The target is the phage gp6-like head-tail connector protein from Acinetobacter.

Target sequence: MSDYNITLEKLKQYLSVVHSRDDQFIESLIQVAIEDVQNCIDRRFDDPTTWGNIALVDPSNNIPAPLEAAVKMVVDDLYHNRSTQFDKSLFDNKTFTRLFSPYRKMGV

Starting minibinder: SPYLQKKFDKLLDELQDIFIKTPNDLEKYKEILKNIKDFNKEVKKMGDEEHEEDSKLLIRVVELIIKLLQ

A model of the two together, with the target as the first chain:
Amino acid sequence: MSDYNITLEKLKQYLSVVHSRDDQFIESLIQVAIEDVQNCIDRRFDDPTTWGNIALVDPSNNIPAPLEAAVKMVVDDLYHNRSTQFDKSLFDNKTFTRLFSPYRKMGV
Amino acid sequence: SPYLQKKFDKLLDELQDIFIKTPNDLEKYKEILKNIKDFNKEVKKMGDEEHEEDSKLLIRVVELIIKLLQ
């Protein structure tokens, strides 16, 4: 099931959130997480010209499972760290950033 | 510990290769997960808090990927 299917319902399932009180908040976190991952690798999920020889964009907007996992983990981190401070990104963790560095676009 | 750092670096390099070359290969993730968990047990036994937290992070990532691919 590796597709670009980062929906509210799938995120709620991953987060084990069964109520609807945080729906709008989680939707905003999904958008933030997508931007955070895209900025880290300097590539856009919806723009194949940013991927070179990596076939990331397809008709179903499927991304590699590692990048889908990164988005979900960023949402999980932001959701469970509910402070008003969003200055701590999971990508501030050097190991997390290093792990995804092979996806980074060189020269940009 | 340089010994533990070298082992960690090898695991991370192997996982990075999976990410790029075979990102959706469920069986490769299952195999490396076993190795990462063994490393995590070793670093816990030796009291290496930095590598313990780093290997726990890798375990979280790989377990989520396995769940997505099943």

All structures and binding outcomes here are computed predictions, with nothing measured experimentally.

Mutating the binder with Asp9→Glu + Leu12→Tyr + Phe19→His + Pro23→Lys would impair recognition of the target. True?

Prediction: True, and severely, so the starting design remains the reference, meaning the best so far. Glu9 drops the salt bridge to target Arg98, His19 loses phenylalanine's contacts with target Leu99 and Phe100, and Lys23 leaves target Pro64 and Pro66. These losses probably outweigh Tyr12's new hydrogen bonds to the target backbone.

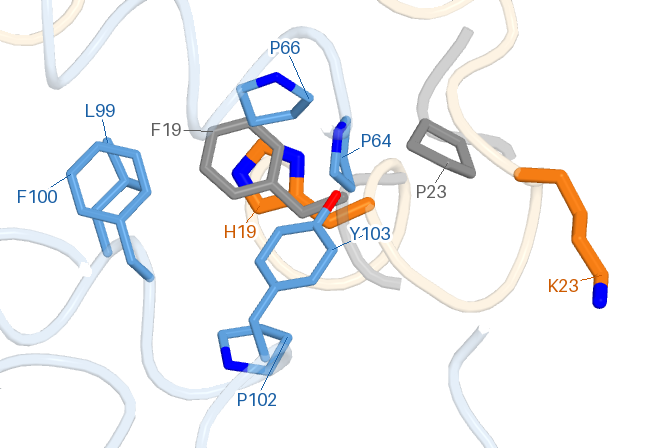
Phe19→His and Pro23→Lys (old side chains gray, new ones orange) near target Pro64, Pro66, Leu99 and Phe100 (blue). The close-ups each come from a single predicted structure, whose polar contacts are dashed; the text follows the consensus of the predictions, so the two can differ.

Is the Gln16→Glu + Val61→Pro mutant an improvement over the reference?

Prediction: No, it is a step backward. Glu16 trades a hydrogen bond to the backbone of target Arg98 for a salt bridge with its side chain. Pro61 still touches target Met73 and Leu99, but may distort the binder's third helix at the interface.

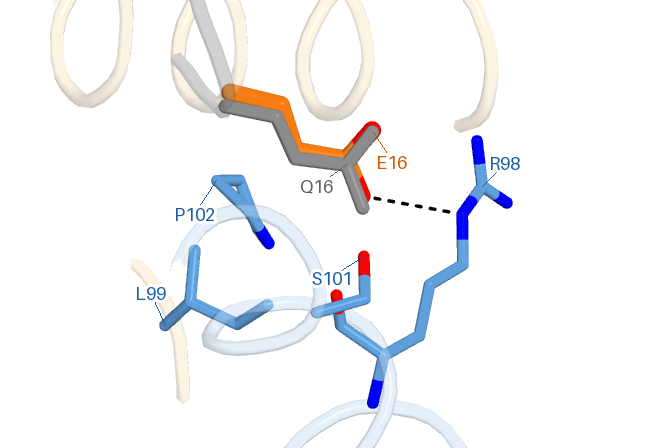
Gln16→Glu beside target Arg98 and Pro102.

Where does Gln16→His + Asn24→Leu stand relative to the reference?

Prediction: Behind it. His16 still hydrogen-bonds to the target backbone, but Leu24 cannot reproduce asparagine's bond to the backbone of target Ala65. Binder Phe19 also loses its backbone hydrogen bond to target Tyr103, suggesting that this end of the interface loosens.

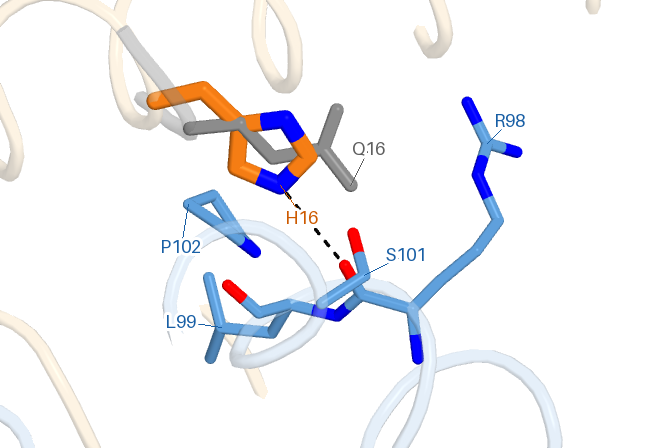
Gln16→His beside target Arg98, Leu99 and Pro102.

Does Leu15→Ser + Phe19→Val + Asp54→Ser + Val61→Met hurt or help binding?

Prediction: It hurts considerably. Ser15 only grazes target Leu99, Val19 falls short of target Phe100, and Ser54 loses the hydrogen bond to target Thr95. Met61 newly reaches target Phe96 and Phe100, apparently too little to repay the shortened side chains.

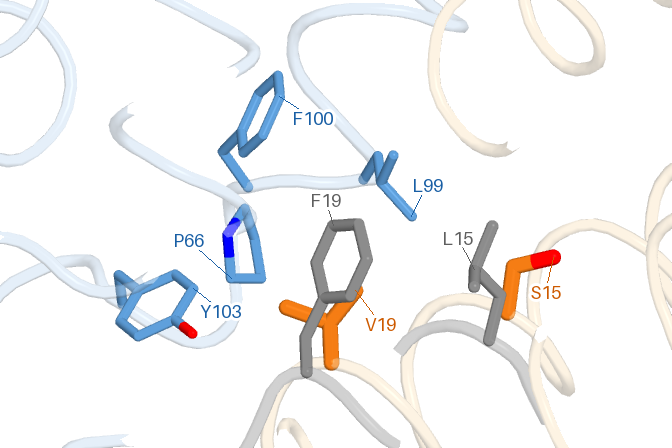
Phe19→Val and Leu15→Ser with target Pro66, Leu99, Phe100 and Tyr103.

Would Phe19→Met + Leu57→Thr make binding worse or better?

Prediction: Better, and this mutant becomes the reference. Met19 keeps phenylalanine's contacts with target Pro66, Leu99, Phe100 and Tyr103, while Thr57, like leucine, rests against target Thr95 and Phe96. Flexible methionine may fit this hydrophobic patch more comfortably, but the nearly unchanged contacts do not reveal which mutation helps.

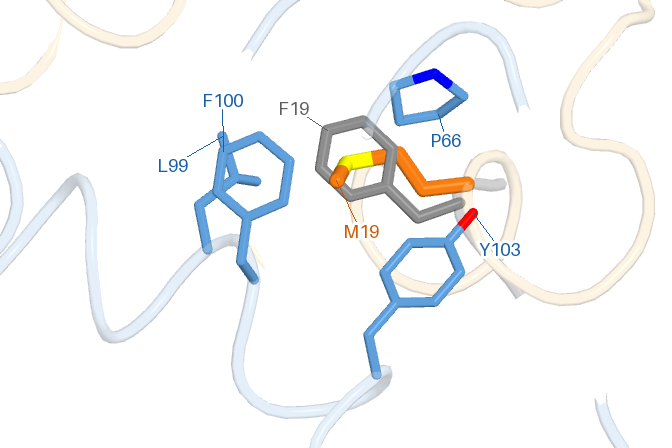
Phe19→Met among target Pro66, Leu99, Phe100 and Tyr103.

Gln16→Glu + Ile20→Glu + Asn24→Gly + Leu68→Gln would impair recognition. True?

Prediction: True, by a wide margin. Glu20 loses contact with target Tyr103, and Gly24 loses the hydrogen bond to target Ala65. Glu16 again pairs with target Arg98, and Gln68 hydrogen-bonds to target Ala65, Ala69 and Lys72. Such polar contacts may not cover the cost of shedding water.

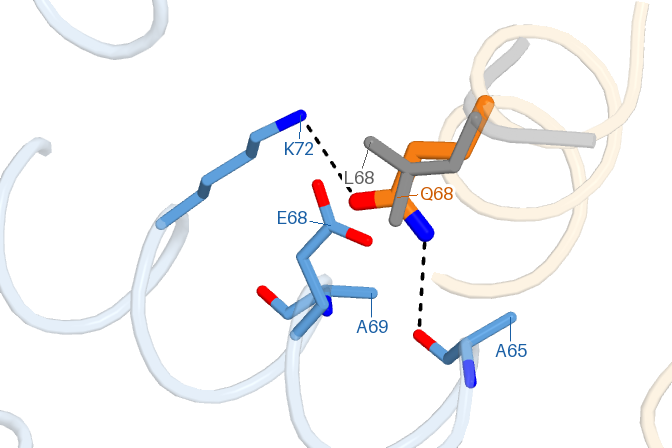
Leu68→Gln with target Ala65, Glu68, Ala69 and Lys72.

Is Leu12→Phe + Asn24→Asp + Arg60→Asn + Leu68→Phe an improvement over the reference?

Prediction: No, it is a large step backward. Asn60 gives up arginine's salt bridge to target Asp76 and its contact with target Met73, while binder Asp9 parts from target Arg98. Phe12 and Phe68 add contacts with target Thr95 and Tyr14, respectively, but the lost charge pairs plausibly matter more.

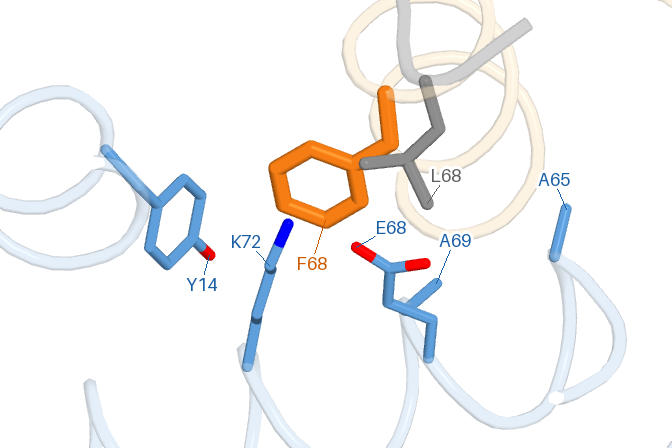
Leu68→Phe near target Tyr14, Ala69 and Lys72.

Where does Ile20→Met + Met46→Glu + Ile66→Val + Leu68→Met stand against the reference?

Prediction: Ahead, and all four mutations carry forward. Met68 retains leucine's contacts with target Glu68, Ala69 and Lys72 and adds Ala65. Met20, like isoleucine, covers target Pro102 and Tyr103. Binder positions 46 and 66 make no lasting target contact before or after. Broader packing may explain the gain, although no mutation is tested alone.

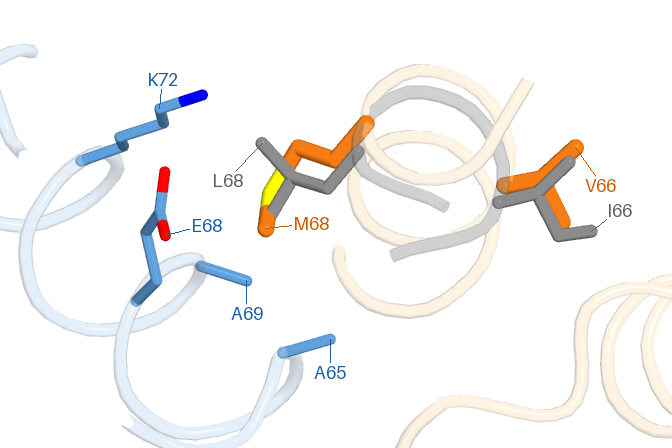
Leu68→Met and Ile66→Val with target Ala65, Glu68, Ala69 and Lys72.

Does Leu12→Phe + Met20→Phe + Asn24→Met + Leu58→Ala hurt or help binding?

Prediction: It hurts greatly. Both phenylalanines gain contacts, but Ala58 no longer reaches target Thr95 and Leu99, and Met24 replaces the hydrogen bond to target Ala65 with packing. As in the earlier Phe12 mutant, binder Asp9 loses target Arg98, perhaps because the ring disturbs that pair.

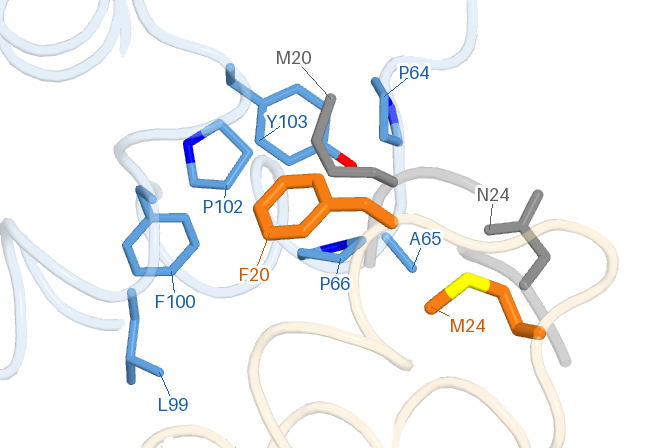
Met20→Phe and Asn24→Met near target Ala65, Pro66, Pro102 and Tyr103.

Would Asp9→Gly + Gln16→Arg + Leu64→Gln + Leu69→Ile make binding worse or better?

Prediction: Much worse. Target Arg98 loses both its salt bridge from binder position 9 and its backbone hydrogen bond from position 16, where the new positive charge may also repel it. Gln64 hydrogen-bonds to target Tyr14 but leaves Ala69 and Lys72, and binder Ile69 slips off target Ala65.

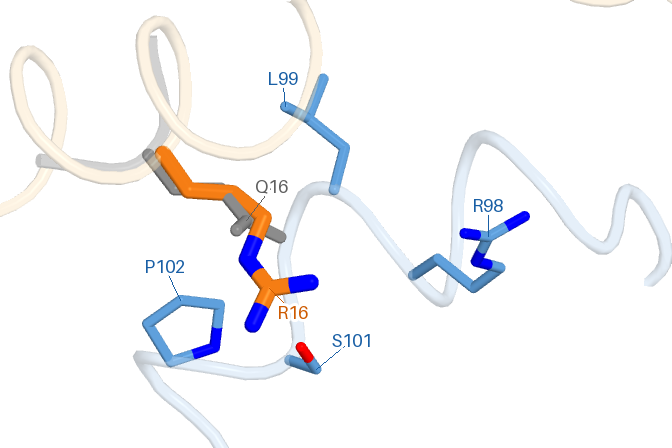
Gln16→Arg beside target Arg98, Leu99 and Pro102.

Asp9→Phe + Leu12→Pro + Leu15→Glu + Met19→Trp would impair recognition. True?

Prediction: True, drastically. No reliable bound arrangement emerges, so the new contacts are unknown. The original residues engage target Arg98 and the hydrophobic patch around Leu99. Proline within the first helix and a charge facing that patch are plausible causes.

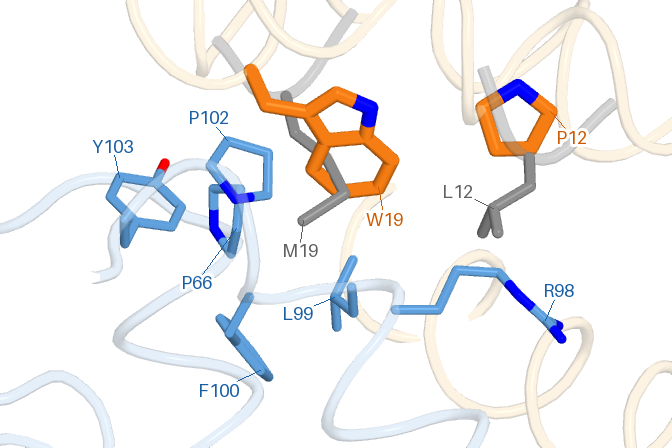
Met19→Trp and Leu12→Pro with target Pro66, Arg98, Leu99 and Phe100.

Is Asp9→Ser + Gln16→Phe + Leu58→Ile + Arg60→Leu an improvement over the reference?

Prediction: No, it is a setback. Phe16 and Ile58 preserve their predecessors' packing, but the hydrogen bond from position 16 disappears, as do the salt bridges from positions 9 and 60 to target Arg98 and Asp76. Packing alone seems unable to replace these polar links.

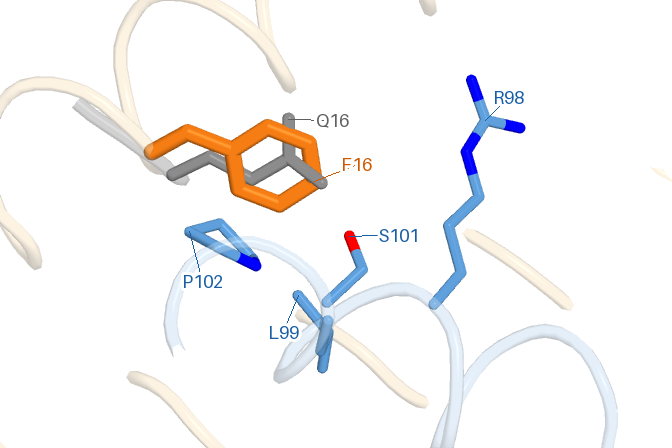
Gln16→Phe near target Arg98, Leu99 and Pro102.

Where does Gln16→Ala + Tyr29→Lys + Asp54→Ala + Ile65→Phe stand relative to the reference?

Prediction: Far behind, with a placement too uncertain to assign contacts. The alanines remove groups that hydrogen-bond to target Arg98 and Thr95. Phe65 may crowd target Pro66, which binder Ile65 contacts and Tyr29 only brushes in the reference.

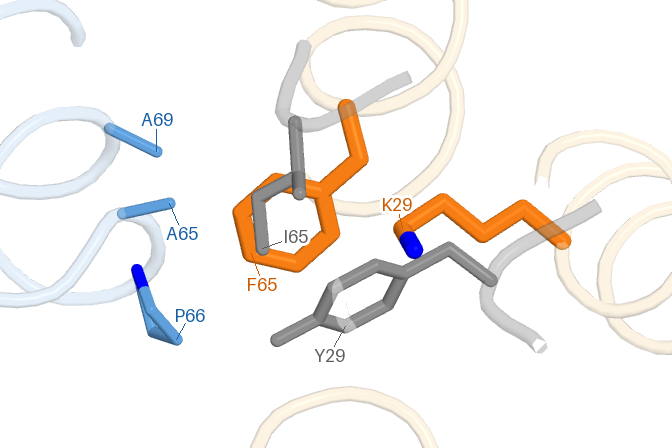
Ile65→Phe and Tyr29→Lys with target Ala65, Pro66 and Ala69.

Does Lys6→Arg + Asn24→Asp + Leu64→Thr + Lys67→Pro hurt or help binding?

Prediction: It helps, making this the new reference. Thr64 gives up target Met73 but keeps Tyr14, Ala69 and Lys72, adding a hydrogen bond to Tyr14. Elsewhere, binder Asp13 gains a salt bridge to target Arg98, and binder Thr57 a hydrogen bond to target Asn93. These may outweigh the bonds lost from Asp24 to target Ala65 and from Met19 to target Tyr103. Positions 6 and 67 stay off the target, leaving their contribution unclear.

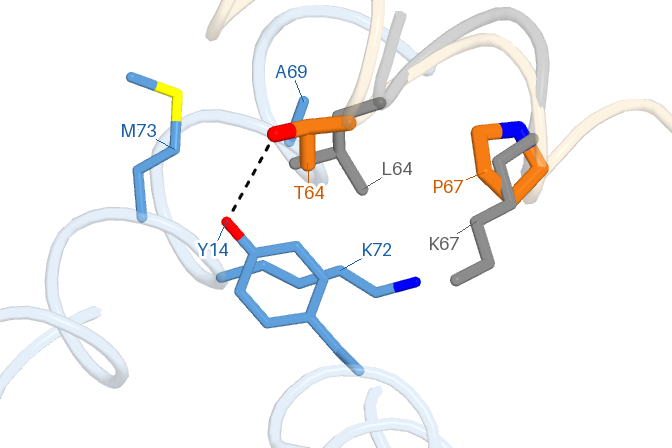
Leu64→Thr and Lys67→Pro with target Tyr14, Ala69, Lys72 and Met73.

Would Asp9→Gly + Met19→Gln + Asp54→Met + Arg60→Lys make binding worse or better?

Prediction: Far worse, and the binder sits differently. Gln19 meets target Gln24, Phe25 and Ser28 instead of the Leu99 patch, while Met54 moves from target Thr95 to Asp36 and Leu78. The salt bridges from binder positions 9 and 60 vanish. Altering so many anchors together probably undermines the original placement.

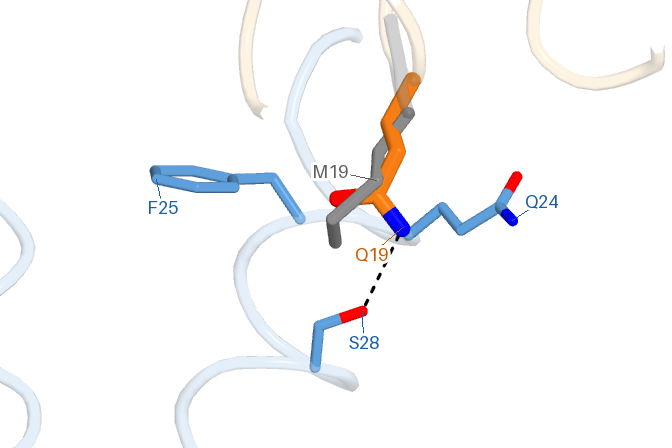
Met19→Gln near target Gln24, Phe25 and Ser28, with the old binder overlaid on the new pose.

Phe8→Trp + Asp13→Tyr + Leu15→Phe + Arg60→Ile would impair recognition. True?

Prediction: True, substantially. Ile60 keeps touching target Met73 but cannot pair with Asp76 and Asp77, and target Arg98 loses its bridges from binder positions 9 and 13. Despite their size, Trp8 leaves target Thr95 and Phe15 merely skims target Leu99. Both charge pairing and fit appear to suffer.

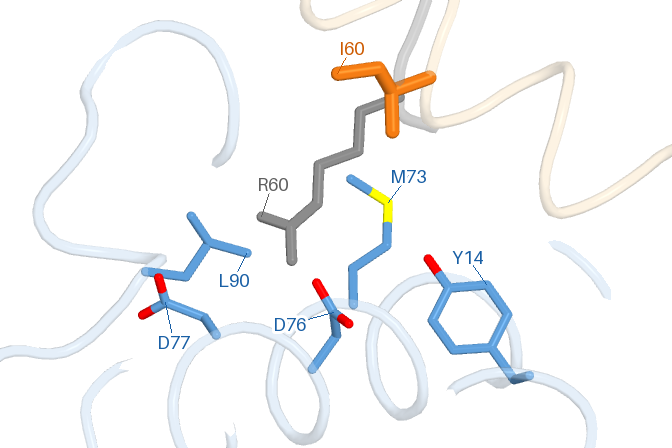
Arg60→Ile beside target Met73, Asp76 and Asp77.

Is Asp9→Thr + Ile65→Arg an improvement over the reference?

Prediction: No, it is a major step backward and yields no dependable model of the complex. Threonine lacks the charge to pair with target Arg98, and arginine probably fits poorly where Ile65 nestles against nonpolar target Pro66 and Ala69.

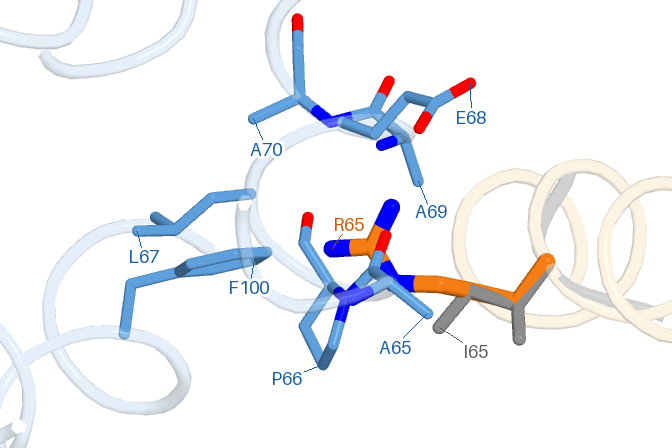
Ile65→Arg overlaid on the earlier design's pose, near target Pro66, Ala69 and Phe100.

The best design overall, predicted to bind far better than the start, carries Lys6→Arg + Phe19→Met + Ile20→Met + Asn24→Asp + Met46→Glu + Leu57→Thr + Leu64→Thr + Ile66→Val + Lys67→Pro + Leu68→Met.

Final sequence: SPYLQRKFDKLLDELQDIMMKTPDDLEKYKEILKNIKDFNKEVKKEGDEEHEEDSKTLIRVVETIVPMLQ

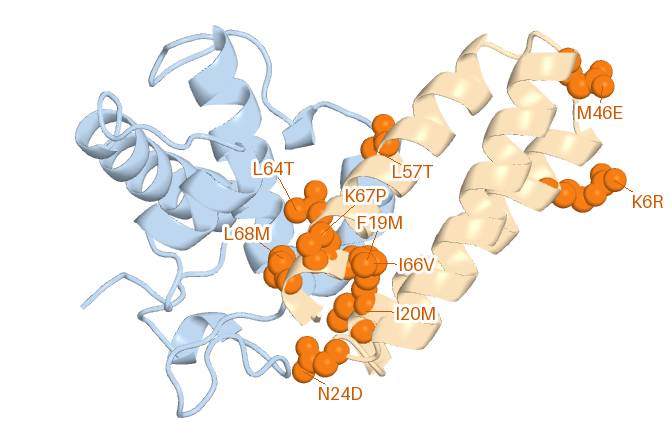
The final complex, with the target pale blue, the binder pale orange and side chains that differ from the start as orange spheres.

The predictions favor a hydrophobic center built from the binder's first and third helices. Binder Leu12, Leu15, Met19 and Val61 surround target Leu99, Met20 covers target Pro102 and Tyr103, and Ile65 and Met68 lie against the surface around target Ala69. Methionine appears well suited to positions 19, 20 and 68, though each arrives alongside other mutations.

Around that center, they favor matched polar partners: aspartates at binder positions 9 and 13 for target Arg98, and arginine at 60 for target Asp76 and Asp77. Binder Gln16 hydrogen-bonds to the target backbone, while binder Asp54, Thr57 and Thr64 do so to target Thr95, Asn93 and Tyr14, respectively.

They disfavor combinations that strip the salt bridges, shrink or charge the central hydrophobic residues, or add bulky rings at positions 8, 12 and 15. Proline also looks best avoided at contact positions 12 and 61, although it is tolerated at 67, near the chain's end.